# Building a Binder Around the Tryptophan of HybE

An exposed tryptophan sits in a loop of HybE, with methionine, leucine and proline side chains close by and an aspartate a little further along. A binder for this surface has to cover greasy ground and also answer a charge. HybE is a chaperone for the assembly of [NiFe]-hydrogenase, and the protein here comes from Aquaspirillaceae.

Target, HybE: MNPSATLCAVFQRIQTERMADVPLLNPAIQVEAVGFRLWQDSWLGVLITPWCMNLLALAETVPFAPLALDGSHSIALPDGPVNFAGAFEPALGHYRQASLFSPMWQFASQAAARATAEEVMNLLFPATPAPDLSRRRLFGLRA

Binder, starting design: QTLAEALAEKAEEEMKYLKEKVLKSLDPEQAEEFKKLFDSLEKAFDKMIEKILKKSEEDEEDESPNFQLFMMIINMFKNAFAQMAQMFRQQ

Predicted structure:
Amino acid sequence: MNPSATLCAVFQRIQTERMADVPLLNPAIQVEAVGFRLWQDSWLGVLITPWCMNLLALAETVPFAPLALDGSHSIALPDGPVNFAGAFEPALGHYRQASLFSPMWQFASQAAARATAEEVMNLLFPATPAPDLSRRRLFGLRA
Amino acid sequence: QTLAEALAEKAEEEMKYLKEKVLKSLDPEQAEEFKKLFDSLEKAFDKMIEKILKKSEEDEEDESPNFQLFMMIINMFKNAFAQMAQMFRQQ
Repeated sequence: MNPSATLCAVFQRIQTERMADVPLLNPAIQVEAVGFRLWQDSWLGVLITPWCMNLLALAETVPFAPLALDGSHSIALPDGPVNFAGAFEPALGHYRQASLFSPMWQFASQAAARATAEEVMNLLFPATPAPDLSRRRLFGLRA
Repeated sequence: QTLAEALAEKAEEEMKYLKEKVLKSLDPEQAEEFKKLFDSLEKAFDKMIEKILKKSEEDEEDESPNFQLFMMIINMFKNAFAQMAQMFRQQ
């Protein structure tokens, strides 16, 4: 199931319970999940918060194993591999995250942050892949 | 000395090193402005880290979420310092 609503609820709670006193919050920004879609067995999308913008991956059926503090998990996306760090939250279990922006000083509005998050997802999941020269050989065009 | 305390000390040392490198590359007027902003951010970092470390000691039963929050705060401040340094170099 698309995790967007659960992510927003969890991170809104983190904001009110654990981040309230952090001086680097951007007050123009609210928690928002952008562009979550299923890719193989993982939900990929961007989470916007007042303190960061992260690309997240959450497992659909096979849970992610814990990662060591300095561990990395490479996930092959349509535009190429992305390296993720591990993270854990009781309500989410083990998930993956890759930092895009931290802190969020450059975003003057929610709309600007959302537009950036949408552009990131469009770059990672392009609608029209470029032609592949090796595919010419598969279709018998030439060697 | 805990792992969290060691990581906070290392982060502070890295930030001070960055501060010195950037100050050497700026003219006097920019250096004064940079130092004022950097010192303000450094004070905020120290205050937040101290607060988080105290909470971790009082809430031993919830170590994993506190440690993850701690690492997130450290990384957020390190990135904030780096972004500040970059803005002054680009001017």

The tryptophan is W51 of the target. In the starting design, M72 and M76 on the binder's helix 3 cover it, while K51 on helix 2 forms a salt bridge with the target's D21. Every structure and every binding outcome below comes from computation; none was measured in a lab. Each step alters the incumbent, meaning the best design so far, which at first is the starting design.

## The D21 corner and the strand at F88

How would M48K/Q68S change the binder's engagement with the target?

Result: It is predicted to strengthen engagement, by a large margin, and the variant becomes the incumbent. On helix 2, M48 only touched V22 of the target. K48 keeps that contact, adds a salt bridge with D21 and hydrogen-bonds to the backbone of R18. On helix 3, S68 still hydrogen-bonds to the backbone of F88, as Q68 did, but gives up its packing against F88. The new charge pairing with D21 probably helps, though the two substitutions were not separated.

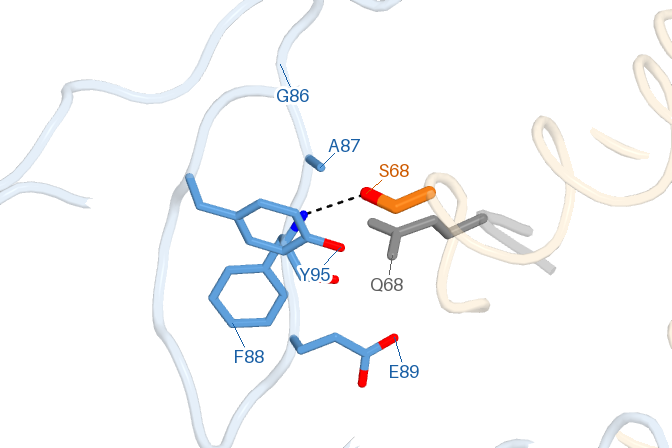
Q68S on the binder, with the old side chain in gray, the new one in orange and target residues including A87, F88 and E89 in blue. The close-ups each come from a single predicted structure, whose polar contacts are dashed; a bond that most other predictions lack is treated as absent in the text.

Would L41W/F77D help or hurt the interaction with the target?

Result: Hurt, and badly, according to the prediction; the incumbent stays. L41 on helix 2 rests on the target's L24, and F77 on helix 3 covers V22 and L24. The variant has no reliable modelled pose, so its contacts can't be read. A likely reason is that aspartate puts a charge where the target offers nonpolar side chains, but the bulkier W41 may share the blame.

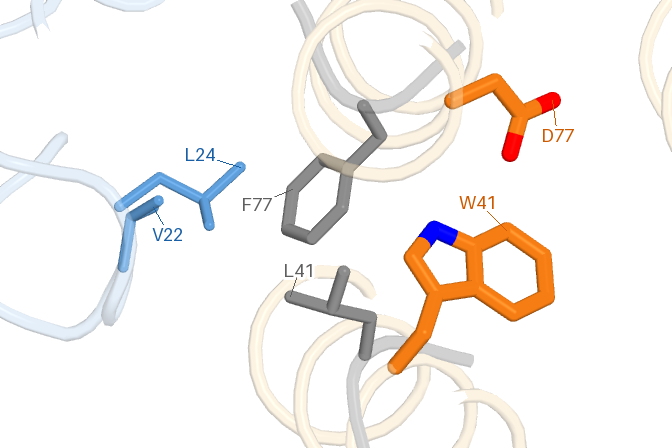
F77D and L41W laid onto the earlier design's pose, near V22 and L24 of the target.

If L3I/K51R went into the binder, would the complex with the target be more or less stable?

Result: About equally stable, by prediction, so the incumbent stays. R51 on helix 2 keeps the salt bridge with the target's D21 and also lies against it. I3 on helix 1 only grazes L69, which L3 had touched more fully. Arginine and lysine carry the same charge, which probably explains why so little changes at D21.

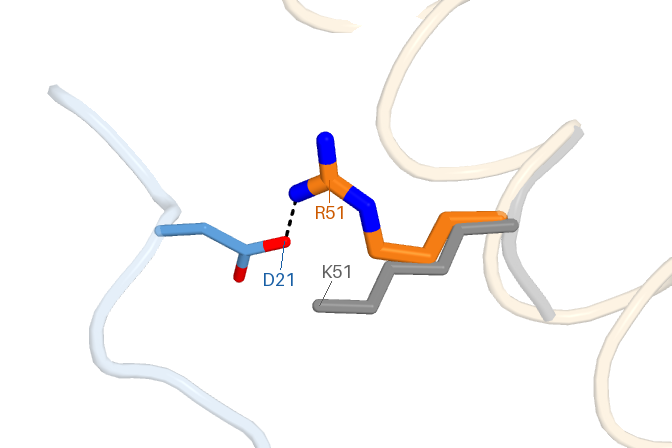
K51R on the binder, beside D21 of the target.

## From D21 across W51 to the W105 loop

Is the K48R/M76F variant predicted to bind the target more strongly?

Result: No, it appears to bind far more weakly, and the incumbent stays. K48 holds D21 and the backbone of R18, while M76 on helix 3 reaches L24, W51 and P103 of the target. No trustworthy pose emerges for the variant. K48R preserves the charge, so charge alone can't explain the loss; the rigid ring of F76 may fit poorly where a flexible methionine sat.

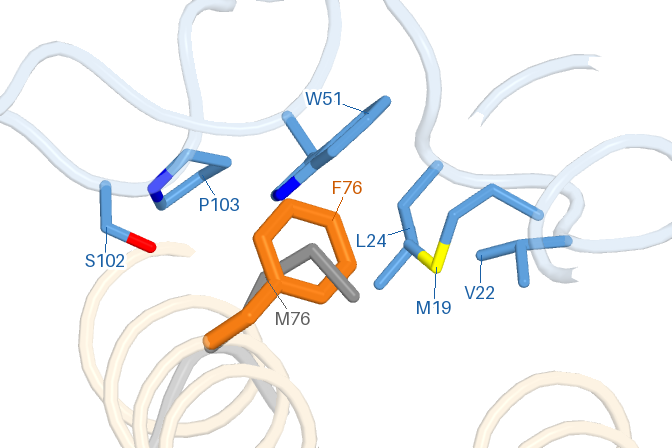
M76F on the binder, among target residues including L24, W51 and P103.

What is the net effect on predicted binding when the incumbent is altered to give the K48R/Q83R variant?

Result: A large net loss in predicted binding; the incumbent stays. K48 is again the residue at D21, and Q83, near the end of helix 3, lies against the target's W105. Once more the model settles on no dependable pose. The contacts don't say which substitution is at fault, or why.

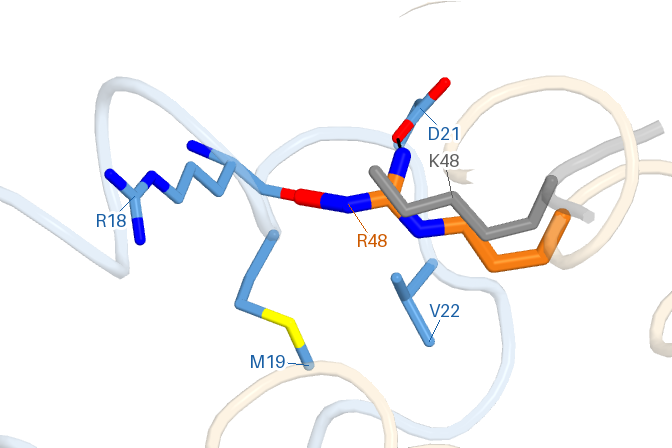
K48R on the binder, near R18, D21 and V22 of the target.

If A80L/Q83W were the only difference from the incumbent, would predicted binding remain the same?

Result: No, it would decrease sharply, and the incumbent stays. A80 and Q83 are neighbors on one face of helix 3, where A80 meets P103 and W105 of the target and Q83 meets W105. The variant's pose is too uncertain to interpret. Both new side chains are much larger, so crowding against this loop is a reasonable guess.

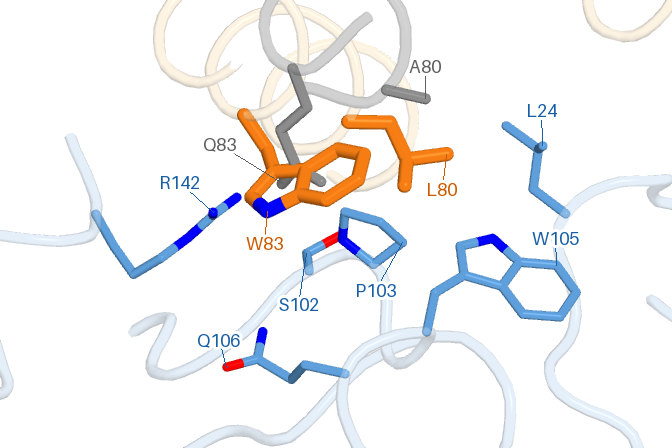
A80L and Q83W on the binder, facing target residues including P103 and W105.

## Helix 2 at D21, helix 3 at V22 and F88

How would K51I/F77D change the binder's engagement with the target?

Result: It is predicted to weaken engagement severely; the incumbent stays. K51 is a salt-bridge partner for the target's D21, and F77 covers V22 and L24. No firm pose is predicted for the variant. The pair reverses the chemistry at both places, with a greasy residue facing the acid and an acid facing the greasy patch, which probably accounts for the loss.

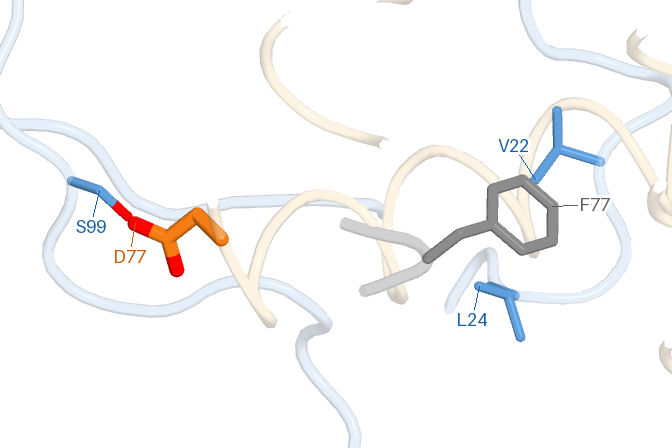
F77D laid onto the earlier design's pose, near V22, L24 and S99 of the target.

Would K51Y/S68D help or hurt the interaction with the target?

Result: Hurt, with a large predicted loss, so the incumbent stays. K51 pairs with D21, while S68 touches A87 and hydrogen-bonds to the backbone of F88 on the target's strand. The variant lacks a believable pose. Tyrosine can't replace lysine's positive charge, and D68 adds a negative one not far from the target's E89; either could plausibly contribute.

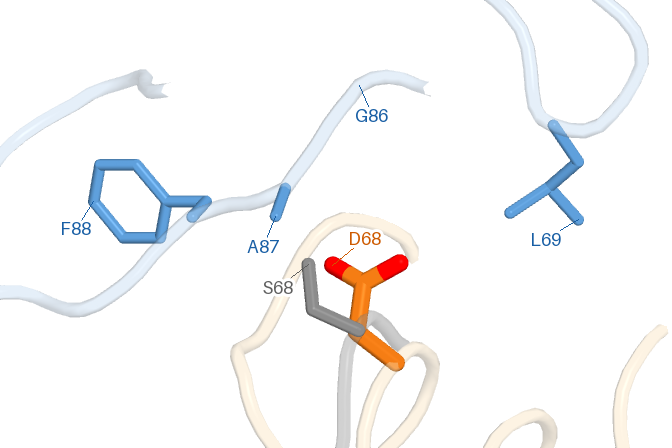
S68D laid onto the earlier design's pose, near A87 and F88 of the target.

## The R18 face and the S102 loop

If L69F/N79D went into the binder, would the complex with the target be more or less stable?

Result: More stable, by a plain predicted margin, and the variant becomes the incumbent. On helix 3, L69 lay against I14 and R18 of the target; F69 keeps both and adds M19. Further along, N79 hydrogen-bonded to the backbone of S102, and D79 still hydrogen-bonds to S102 while packing against it. The larger aromatic surface of F69 is a likely help, but N79D came with it.

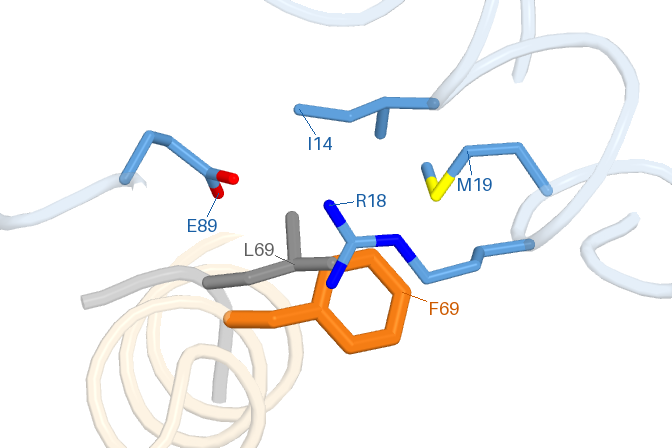
L69F on the binder, against I14, R18 and M19 of the target.

Is the K48F/K51Y variant predicted to bind the target more strongly?

Result: No, it appears to bind far more weakly, and the incumbent stays. Here a pose can be read, though it has shifted. F48 keeps only V22, Y51 merely brushes R18, and both salt bridges with the target's D21 are gone. Leaving that acid without a positive partner is the probable cause.

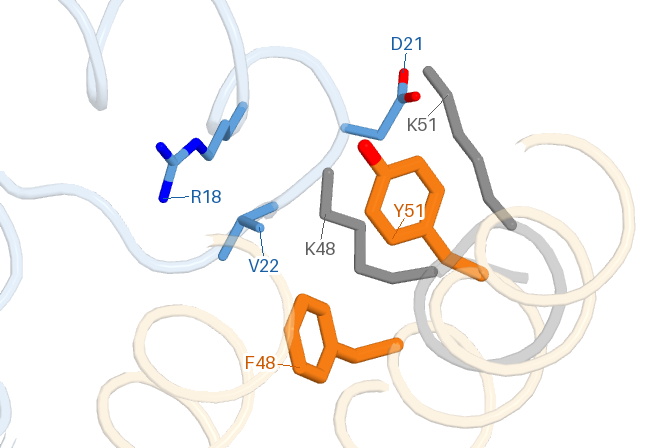
K48F and K51Y on the binder, near R18, D21 and V22 of the target.

## The two ends of helix 3

What is the net effect on predicted binding when the incumbent is altered to give the P65E/Q83Y variant?

Result: A plain net gain in predicted binding; the variant becomes the incumbent. P65, at the start of helix 3, touched P90 of the target. E65 still does, but now sits near E89, which has the same charge. At the other end, Y83 meets P103 and W105 just as Q83 did. An aromatic ring suits that proline and tryptophan, so Q83Y may supply the gain, though the pair was never split.

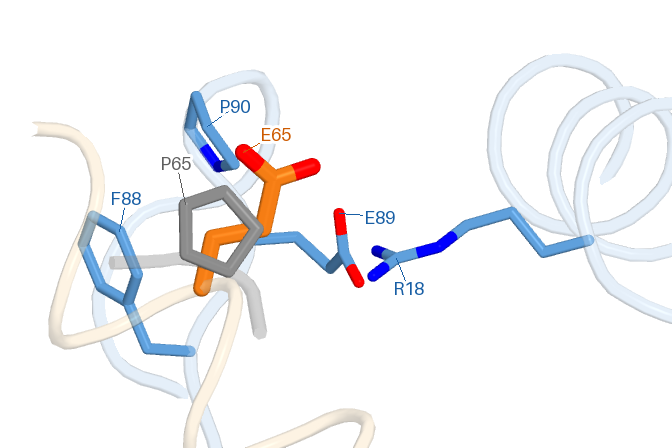
P65E on the binder, near F88, E89 and P90 of the target.

If M72R/F77M were the only difference from the incumbent, would predicted binding remain the same?

Result: No, it would decrease greatly, so the incumbent stays. M72, midway along helix 3, covered M19 and W51 of the target; R72 turns to a salt bridge with E89 instead. F77 rested on V22 and L24, and M77 holds no lasting contact. The new salt bridge probably doesn't repay the lost nonpolar contact.

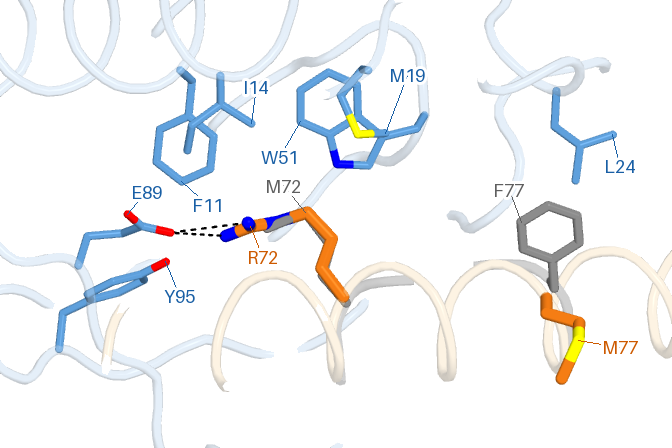
M72R and F77M on the binder, among target residues including M19, L24, W51 and E89.

How would E65I/A80L change the binder's engagement with the target?

Result: It is predicted to weaken engagement heavily; the incumbent stays. E65 lies against P90 beside E89, and A80 touches L24 and W105 of the target. The variant's pose can't be trusted. E65I removes a like charge near E89, so the larger L80 is the easier suspect, but the contacts don't settle it.

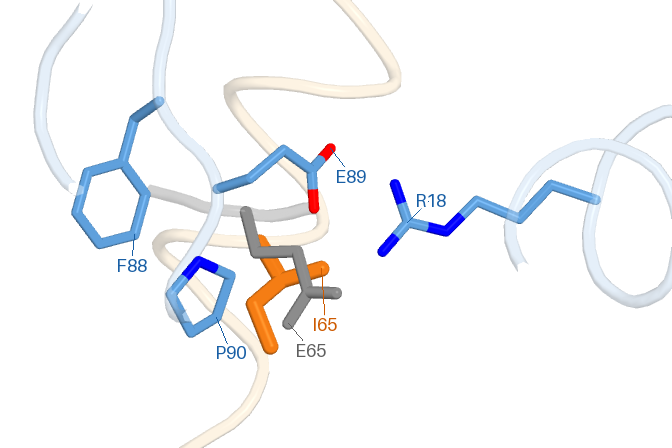
E65I on the binder, near F88, E89 and P90 of the target.

## Helix 1, helix 2 and the start of helix 3

Would L7G/F69Q help or hurt the interaction with the target?

Result: Hurt, with a large predicted loss, and the incumbent stays. L7 on helix 1 touched L69 of the target, and G7 makes no lasting contact. F69 covered I14, R18 and M19, whereas Q69 keeps only R18. S68 gains a hydrogen bond to E89, but the lost nonpolar cover likely matters more.

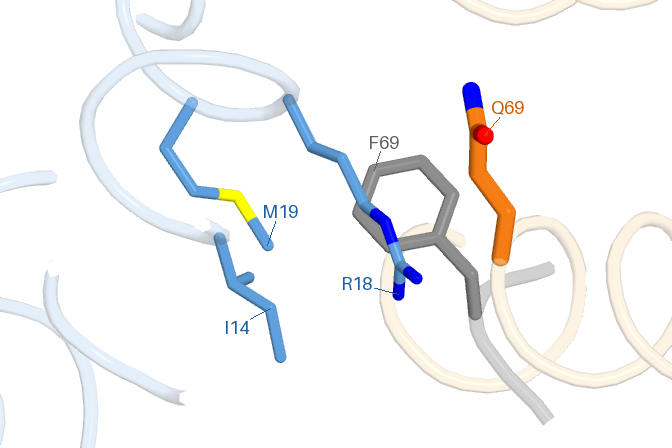
F69Q on the binder, near I14, R18 and M19 of the target.

If S64R/I73M went into the binder, would the complex with the target be more or less stable?

Result: About equally stable, by prediction; the incumbent stays. At the start of helix 3, R64 lies against the target's F88 as S64 did, and M73 meets M19 as I73 did. Keeping the same partners fits the flat outcome.

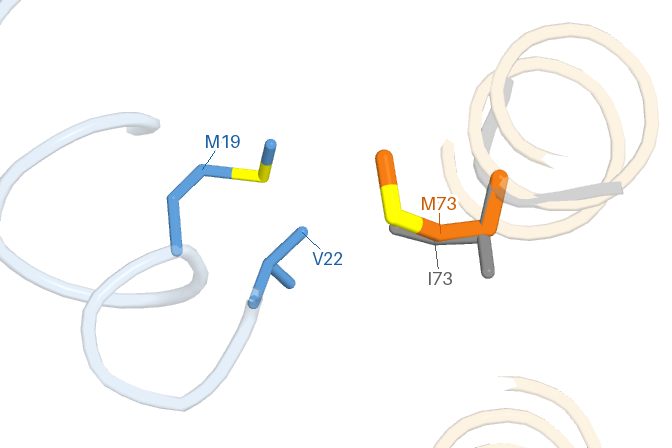
I73M on the binder, near M19 and V22 of the target.

Is the S40Y/S64L variant predicted to bind the target more strongly?

Result: Yes, it appears to bind more strongly, by a plain margin, and the variant becomes the incumbent. On helix 2, S40 had no steady partner, while Y40 rests on the target's P23 and neighboring L41 now reaches P23 and L24. L64 keeps S64's contact with F88. Added nonpolar surface probably helps, but the share of each substitution is unknown.

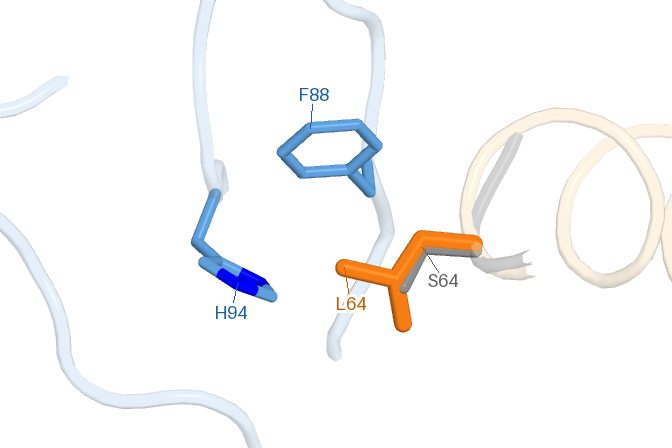
S64L on the binder, near F88 and H94 of the target.

That last variant is the best design overall, with a far stronger predicted interaction than the starting design.

Final design: QTLAEALAEKAEEEMKYLKEKVLKSLDPEQAEEFKKLFDYLEKAFDKKIEKILKKSEEDEEDELENFSFFMMIINMFKDAFAYMAQMFRQQ

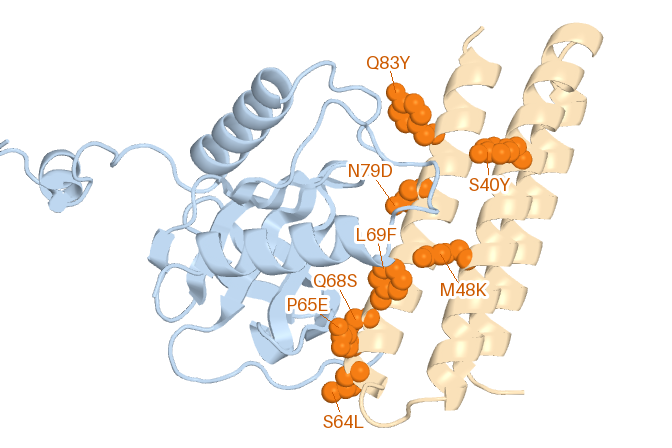
The whole final complex, with the target in pale blue, the binder in pale orange and the side chains that differ from the start as orange spheres.

## What this target wants from a binder

The predictions favor positive charge at D21. Lysine at 48 and 51 supplies it in the final design. Arginine at 51 is tolerated, but at 48 it appears only in failing pairs, so lysine is the safer choice there. Losing both charges goes badly.

Helix 3 carries the nonpolar core. The predictions favor phenylalanine at 77 for V22 and L24, methionine at 72 and 76 around W51, and an aromatic at 69 for I14, R18 and M19. Polar or charged replacements at 69, 72 and 77 all appear in losing variants, though always with a partner.

Near W105, the predictions favor a small residue at 80, since leucine there fails in two different pairs, and tyrosine at 83, where arginine and tryptophan appear in losing pairs. At the strand, serine at 68 keeps the hydrogen bond to the backbone of F88, and leucine at 64 suits the F88 side chain. Tyrosine at 40 extends cover to P23. Glutamate at 65 is tolerated despite its closeness to E89, but it isn't shown to help.